# Designing an antibody Fv against CutA

A loop glutamine, reached by all three heavy-chain CDRs of the starting antibody, distinguishes this site on the cation tolerance protein CutA from candidate-phyla bacteria.

Target sequence: MQKQPIWVLVNCNSDEEGEKIGRTVLKKHLGGCFDIFPRKLTEYFWPPKSGKIEKAGGCLLIIETLLDKYKEVTKEAKHFHSDQLPFIGYIQIHGVSNQYLKWLQGELK

Starting Fv: VH: QVQLVETGGGLVQPGGSLRLSCEASEINFEDYSMTWVRQAPGKGLEWVSLIKSDGTTNLSDSLKGRFTVSRDNSKNTMNLEMNSLRAGDTAVYYCARDEGRQNRGMDVWGQGTTVTVSS VL: AIQLTQSPSSLSASVGDRVTITCQATHDIKNFLNWYQQKPGKAPKLLIYDATKLHTGVPSRFSGSGFGTTFTFTISSLQPEDIATYFCHQRFMFPWIFGPGTKVEIK

In silico complex, binder last:
């Protein structure tokens, strides 16, 4: 059985939004850890196909979990996120220690 | 020109049900979140619900279990299904479009449809 | 839930006067606050978003300021067409909430 550790990444509009999503994920045992990193500057195209650039700030939320939890984590993130089109994605982690993986598996439901 | 038109208001008895519709003339309807806001006679604005383009919803806590919001992007419509209606639900119901990827503000509003709940 | 208050609840002023309305939030909502105008019998209009930014087509006599818990809406020179109720609205965290409104009248 292959257990795939991942980092789920969520661009949040504030620390409070990131904390809400992260804590909910932990309360539901969908992740083992979350970290919040400040986003110094974010620029992106909006409205679609307009060529106009909007600016934002806030934080990057990273959630440590397994790939089979990704759908449920995304559902929680979308529910609490204020953006209509938030960035939610994941990065596969090629390797962690056996002790770390055992801990992570033990914390998830 | 973006136009929003609410329909489905009317007189209904307490405990009754009603379905409001909001029709948009905009070809990019599917790119926007949509919002219901209500206003009781002589009162302020009360946020009712938001629905994102993918169907994700948020609803005012006091209305959960009684009201349901939905959308059909192929028909450019948003709906509000209201059940177990009470006198306190009497209001003008507005639909509105939320602008920007961050839902920065309701920049287009309909003219509203009136719901009256009385016996 | 985040609550908003507005002061004053109503005011009466002369054409040309500077008008100031305050919105207070129970929580730090950063700049996630908007101002709406509602003229009698009409749907609301967006005037100010992100606390300070004018929506497209809004006259420059309207302005907003503030960050965190206290926000101010100003009409630099009141015009007859500005008779309306003005609402603040927070979009920081669900559920989104409107303030109770401030009614502006001309003497």
């Amino acid at each position: 059985m292959q257990k795939q550790p991942i980092w789920v990444l969520v661009n949040c509009n504030s620390d409070e939004e990131g904390e809400k999503i992260g804590r909910t994920v932990l309360k539901k045992h969908l992740g083992g850890c979350f970290d919040i990193f400040p986003r110094k500057l974010t620029e992106y195209f909006w409205p679609p196909k307009s060529g106009k650039i909007e600016k934002a700030g806030g934080c990057l939320l990273i959630i440590e979990t397994l790939l089979d939890k990704y759908k449920e984590v995304t559902k929680e993130a979308k529910h609490f996120h204020s953006d209509q089109l938030p960035f939610i994605g994941y990065i596969q982690i090629h390797g962690v220690s056996n002790q770390y993986l055992k801990w992570l598996q033990g914390e998830l439901k | 020109q973006v136009q929003l038109v609410e329909t489905g208001g009317g007189l209904v008895q307490p405990g009754g049900s009603l379905r409001l519709s909001c029709e948009a003339s905009e070809i990019n309807f599917e790119d926007y979140s949509m919002t219901w806001v209500r206003q009781a006679p002589g009162k302020g604005l009360e946020w009712v619900s938001l629905i994102k383009s993918d169907g994700t919803t948020n609803l005012s806590d006091s209305l959960k279990g009684r009201f349901t919001v939905s959308r059909d992007n192929s028909k450019n419509t948003m709906n509000l299904e209201m059940n177990s209606l009470r006198a306190g639900d009497t209001a003008v119901y507005y639909c509105a479009r939320d602008e920007g990827r961050q839902n920065r503000g309701m920049d287009v509003w309909g003219q509203g449809t009136t719901v009256t709940v009385s016996s | 839930a985040i609550q908003l208050t507005q002061s004053p609840s109503s005011l009466s002023a002369s054409v040309g006067d500077r008008v100031t309305i305050t919105c207070q939030a129970t929580h730090d909502i950063k700049n996630f606050l908007n101002w709406y105008q509602q003229k009698p019998g009409k749907a609301p209009k967006l005037l100010i978003y992100d606390a300070t930014k004018l929506h497209t087509g809004v006259p420059s006599r309207f302005s907003g300021s503030g960050f965190g818990t206290t926000f101010t809406f100003t009409i630099s020179s009141l015009q007859p067409e500005d008779i309306a109720t003005y609402f603040c609205h927070q979009r920081f965290m669900f559920p989104w909430i409107f303030g109770p409104g401030t009614k502006v009248e001309i003497k």

Nothing here is measured in a lab, and both structures and outcomes are computed predictions. Binder residues are marked HC (heavy chain) or LC (light chain), while unmarked residues belong to CutA. Numbering runs sequentially along each chain. Each candidate is compared with the template, the best design so far.

## HC D54->H / LC F92->W

HC D54 in CDR-H2 forms a salt bridge with K78, and LC F92 in CDR-L3 rests against S14 and E16. Do these substitutions weaken the interaction?

Yes, the predicted interaction weakens, and the candidate cannot be placed reliably. The lost negative charge or the larger ring could be responsible.

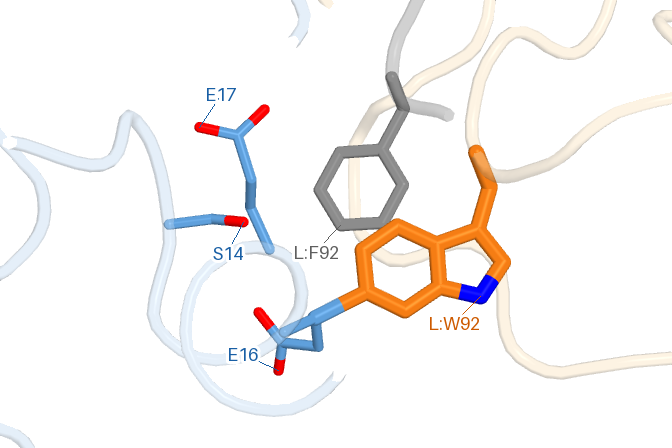
LC F92->W beside S14, E16 and E17, with the old side chain gray, the new one orange and target residues blue. Here and below, any dashes link polar atoms that lie close in one sampled model; the discussion ignores those that don't recur across predictions.

## LC F32->H / LC F94->V

LC F32 in CDR-L1 lies against N13, while LC F94 in CDR-L3 grazes H79 through S82. Does this pair strengthen binding?

No, predicted binding stays about the same, and the template is kept. LC H32 only brushes N13, and LC V94 only F80, so neither phenylalanine seems essential here.

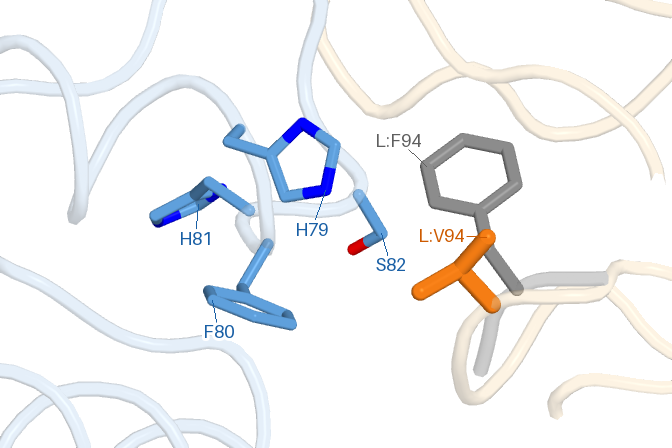
LC F94->V near H79, F80, H81 and S82.

## HC R101->N

HC R101 in CDR-H3 lies against Y44, W46 and L85 and shares a backbone hydrogen bond with Q84. Is the asparagine candidate worth pursuing?

Yes, it is predicted to bind better and becomes the template. HC N101 packs against W46 and D83 and hydrogen-bonds to the backbone of Q84 and L85. A short amide probably suits this loop's exposed backbone better than a long, charged side chain.

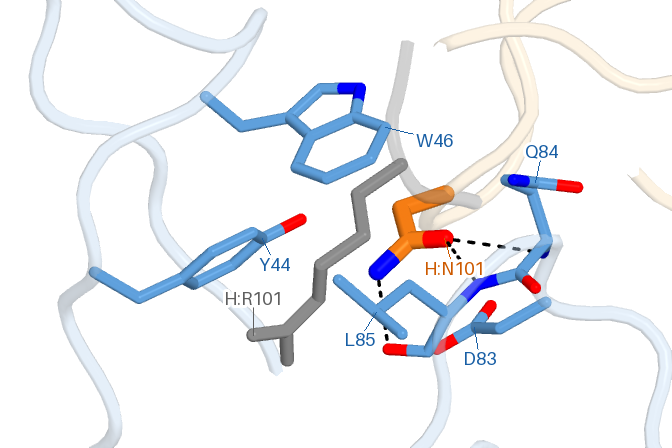
HC R101->N among Y44, W46, D83, Q84 and L85.

## HC Y32->W / LC F92->Y

HC Y32 in CDR-H1 skims Q84, and LC F92 meets S14 and E16. Does enlarging both aromatics compromise binding?

Yes, predicted binding falls sharply, with no dependable docking arrangement. Crowding is plausible at either position.

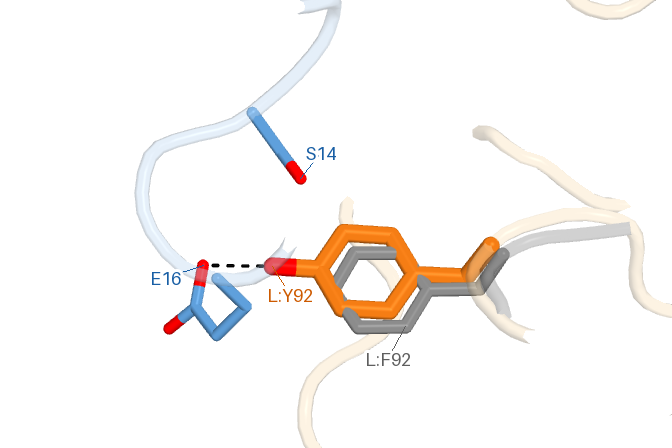
LC F92->Y beside S14 and E16.

## HC S53->G / LC W96->K

HC S53 in CDR-H2 hydrogen-bonds to Q84 through both backbone and side chain, and LC W96 in CDR-L3 just reaches S82. Could these substitutions weaken the interaction?

Unlikely; they are expected to strengthen it, and both enter the template. HC G53 keeps the backbone bond, HC E30 gains its own to Q84, and LC K96 only grazes S82. Glycine may let Q84 settle closer, though the lysine could also contribute.

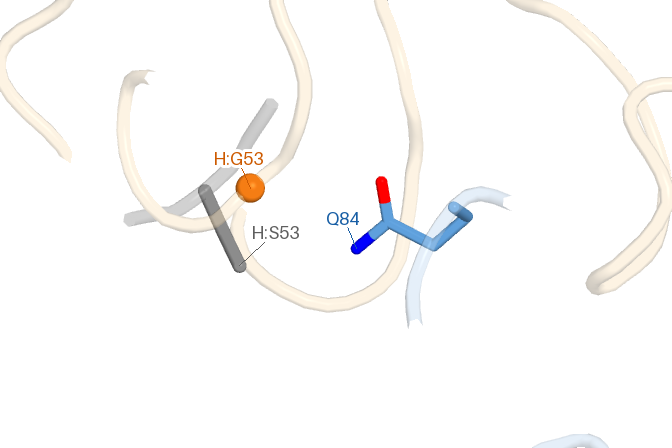
HC S53->G next to Q84.

## HC G53->Y / LC D28->Y

The HC G53 backbone holds Q84, while LC D28 in CDR-L1 brushes E16. Do tyrosines here weaken the interaction?

Yes, the modelled interaction is far weaker, and its geometry is uncertain. A ring beside Q84 may obstruct the fit, but this pair does not isolate that effect.

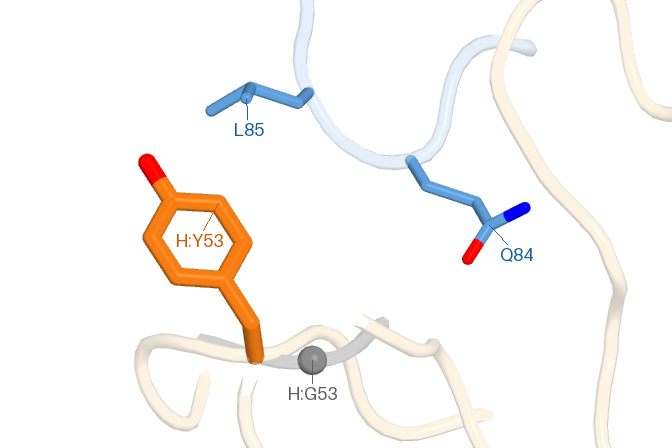
HC G53->Y near Q84 and L85.

## HC G100->R / LC F92->Y

HC G100 in CDR-H3 lightly contacts W46 and E54, and LC F92 covers S14 and E16. Does this combination strengthen binding?

No, predicted binding gets much weaker, leaving no trustworthy placement. LC F92->Y recurs in a poor candidate, which makes it suspect, but arginine may also lack room.

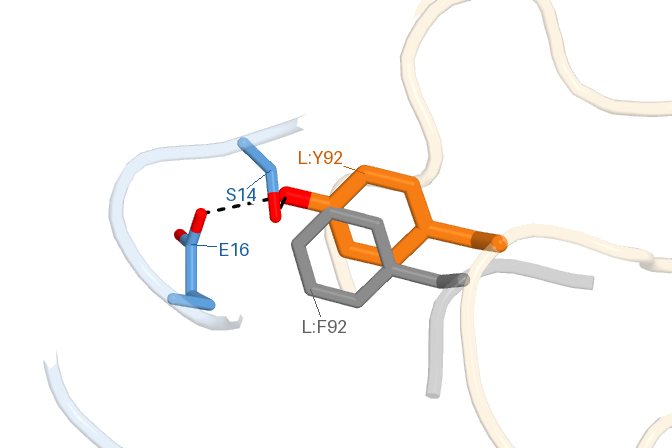
LC F92->Y with S14 and E16.

## HC N101->R / HC N103->Q

In the template, HC N101 lies against Y44, W46 and L85 and hydrogen-bonds to E54, Q84 and L85. Nearby in CDR-H3, HC N103 bonds to the S82 backbone. Is lengthening both worth pursuing?

No, the candidate is predicted to bind far worse. Both positions keep their contacts, so these do not explain the drop, although packing against D83 and N13 by HC K52 and LC F32, respectively, is lost. The earlier single substitution suggests that restoring arginine accounts for part of the cost.

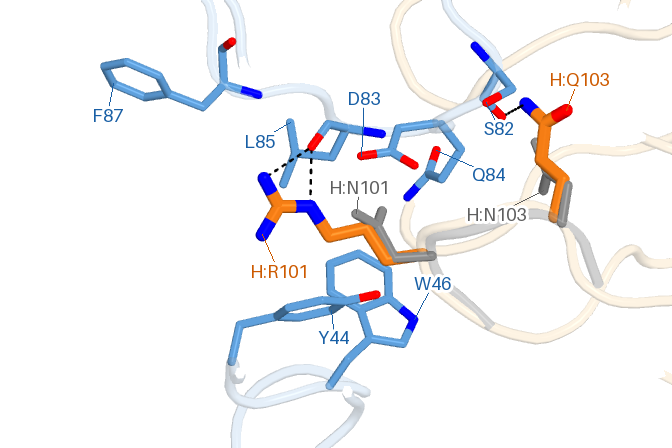
HC N101->R / HC N103->Q with Y44, W46, S82, Q84 and L85.

## HC S33->G / LC F32->V

HC S33 in CDR-H1 bonds to Q84 through its backbone and hydroxyl, and LC F32 leans on N13. Does shrinking both compromise binding?

Yes, severely, according to the prediction. HC G33 retains only the backbone bond, HC E30 releases Q84, and LC V32 makes no lasting contact. Since an earlier candidate tolerates histidine in place of LC F32, the missing hydroxyl is a plausible cause, though valine may behave differently.

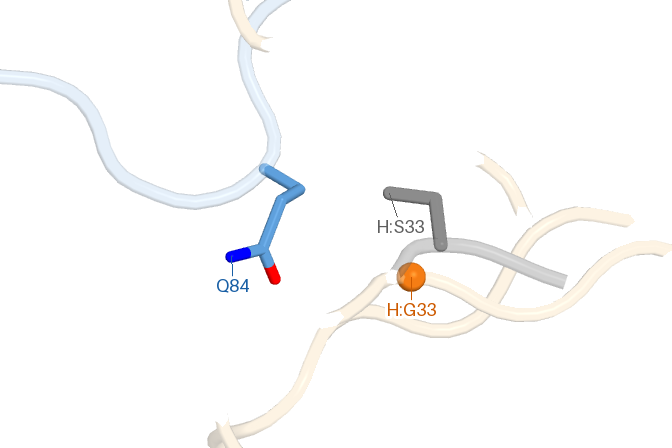
HC S33->G next to Q84.

## HC G53->K

HC G53 contacts Q84 through a backbone hydrogen bond. Could lysine here weaken the interaction?

Yes, it is expected to weaken it greatly, and no convincing bound arrangement emerges. This lone substitution ties the loss to the position, probably because space beside Q84 is tight.

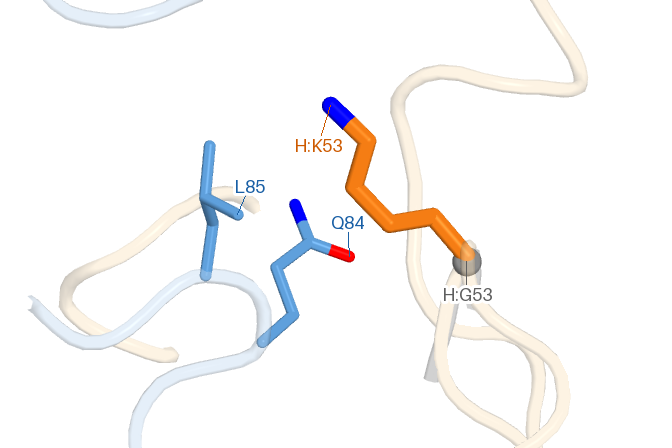
HC G53->K near Q84 and L85.

## HC T57->P / LC K30->R

HC T57 in CDR-H2 makes a backbone hydrogen bond to H79, and LC K30 in CDR-L1 forms a salt bridge with E16. Do these substitutions weaken the interaction?

Yes, the computed interaction weakens. HC P57 merely grazes H79, and LC R30 rests against S14 without the salt bridge, despite keeping the charge. Either lost bond could matter.

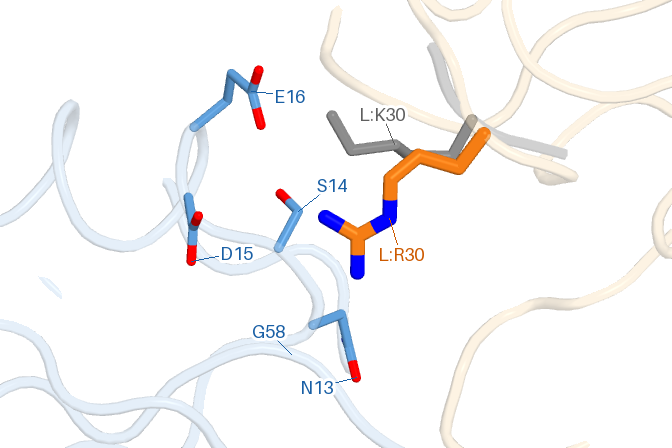
LC K30->R near N13, S14, D15 and E16.

## HC D98->P / LC K53->T

Neither HC D98 in CDR-H3 nor LC K53 in CDR-L2 touches CutA consistently. Does replacing them strengthen binding?

Yes, predicted binding strengthens, and both substitutions join the template. The new residues also lack lasting contacts, but LC K96 gains a hydrogen bond to S82. The benefit seems indirect, perhaps through proline restraining CDR-H3, though neither substitution is tested alone.

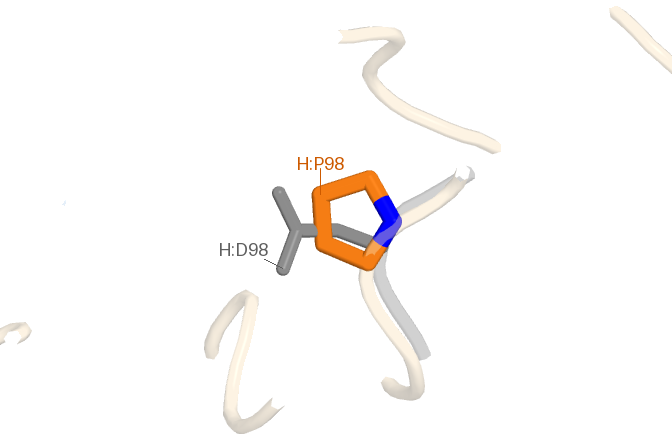
HC D98->P, with no target residue close enough to draw.

## HC Y32->G / HC G100->N

HC Y32 skims P47 and Q84, while HC G100 brushes W46 and E54. Is this candidate worth pursuing?

No, it is predicted to bind far worse and has no reliable placement. Such faint contacts explain little, so the original residues may instead support the shapes of their loops.

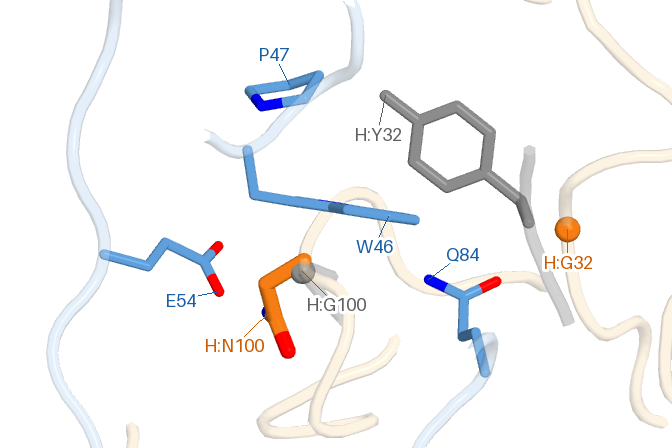
HC Y32->G / HC G100->N with W46, P47, E54 and Q84.

## HC N58->K / HC N101->S

HC N58 in CDR-H2 bonds to the H79 backbone. HC N101 sits against Y44, W46 and L85, bonding to E54, Q84 and L85. Does this pair compromise binding?

Yes, modelled binding suffers greatly. HC K58 adds contacts with H79, and HC S101 gains side-chain hydrogen bonds to Y44 and E54 but loses L85 and the packing against Y44. Those losses may outweigh the new bonds, though the lysine could share the blame.

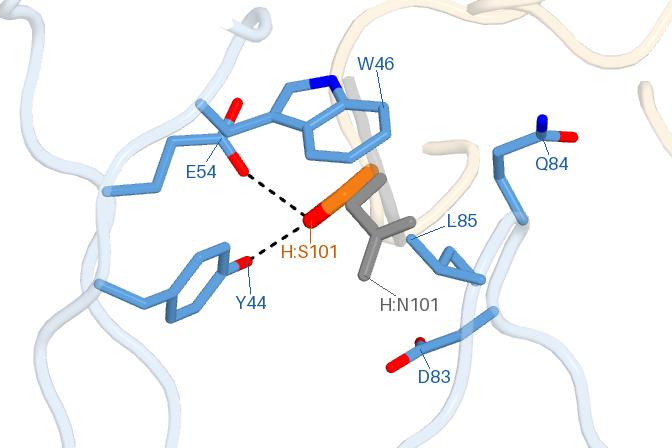
HC N101->S among Y44, W46, E54, Q84 and L85.

## HC G53->D / LC M93->R

HC G53 bonds to Q84, and LC M93 in CDR-L3 lies along E16 and K20. Could charges at these positions weaken the interaction?

Yes, a large loss is predicted, with no well-defined complex. Aspartate may crowd Q84, as tyrosine and lysine seem to, while arginine could be repelled by K20.

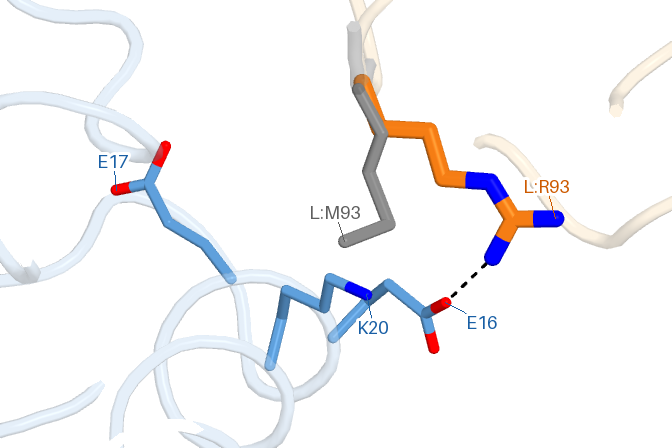
LC M93->R near E16, E17 and K20.

## The resulting design

The best design carries HC S53->G / HC D98->P / HC R101->N / LC K53->T / LC W96->K. It is predicted to bind far better than the start, with moderate confidence in the modelled interface.

Final Fv: VH: QVQLVETGGGLVQPGGSLRLSCEASEINFEDYSMTWVRQAPGKGLEWVSLIKGDGTTNLSDSLKGRFTVSRDNSKNTMNLEMNSLRAGDTAVYYCARPEGNQNRGMDVWGQGTTVTVSS VL: AIQLTQSPSSLSASVGDRVTITCQATHDIKNFLNWYQQKPGKAPKLLIYDATTLHTGVPSRFSGSGFGTTFTFTISSLQPEDIATYFCHQRFMFPKIFGPGTKVEIK

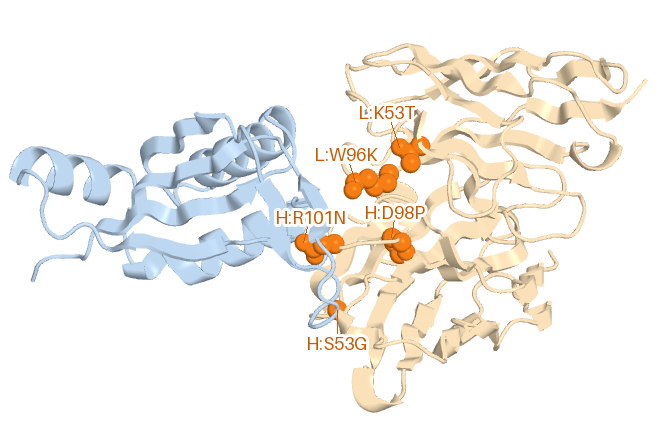
The final complex, with CutA pale blue, the binder pale orange and side chains that differ from the start as orange spheres.

## What CutA wants from a binder

The predictions favor a close, polar fit around Q84, using the backbones of HC E30, HC D31, HC S33 and HC G53 plus the HC S33 hydroxyl. They prefer a compact amide at HC N101, against Y44, W46 and L85. HC K52, HC N58 and HC N103 supply hydrogen bonds to the target backbone between K78 and D83.

Around this core, the favored design pairs acidic HC D54 with K78 and basic LC K30 with E16, while nonpolar LC F92 and LC M93 cover S14, E16 and K20.

The clearest predicted warning is against replacing HC G53 with anything larger than serine. Paired substitutions suggest, less firmly, avoiding larger rings at LC F92, side chains at HC G100, and loss of the HC S33 hydroxyl or either salt bridge.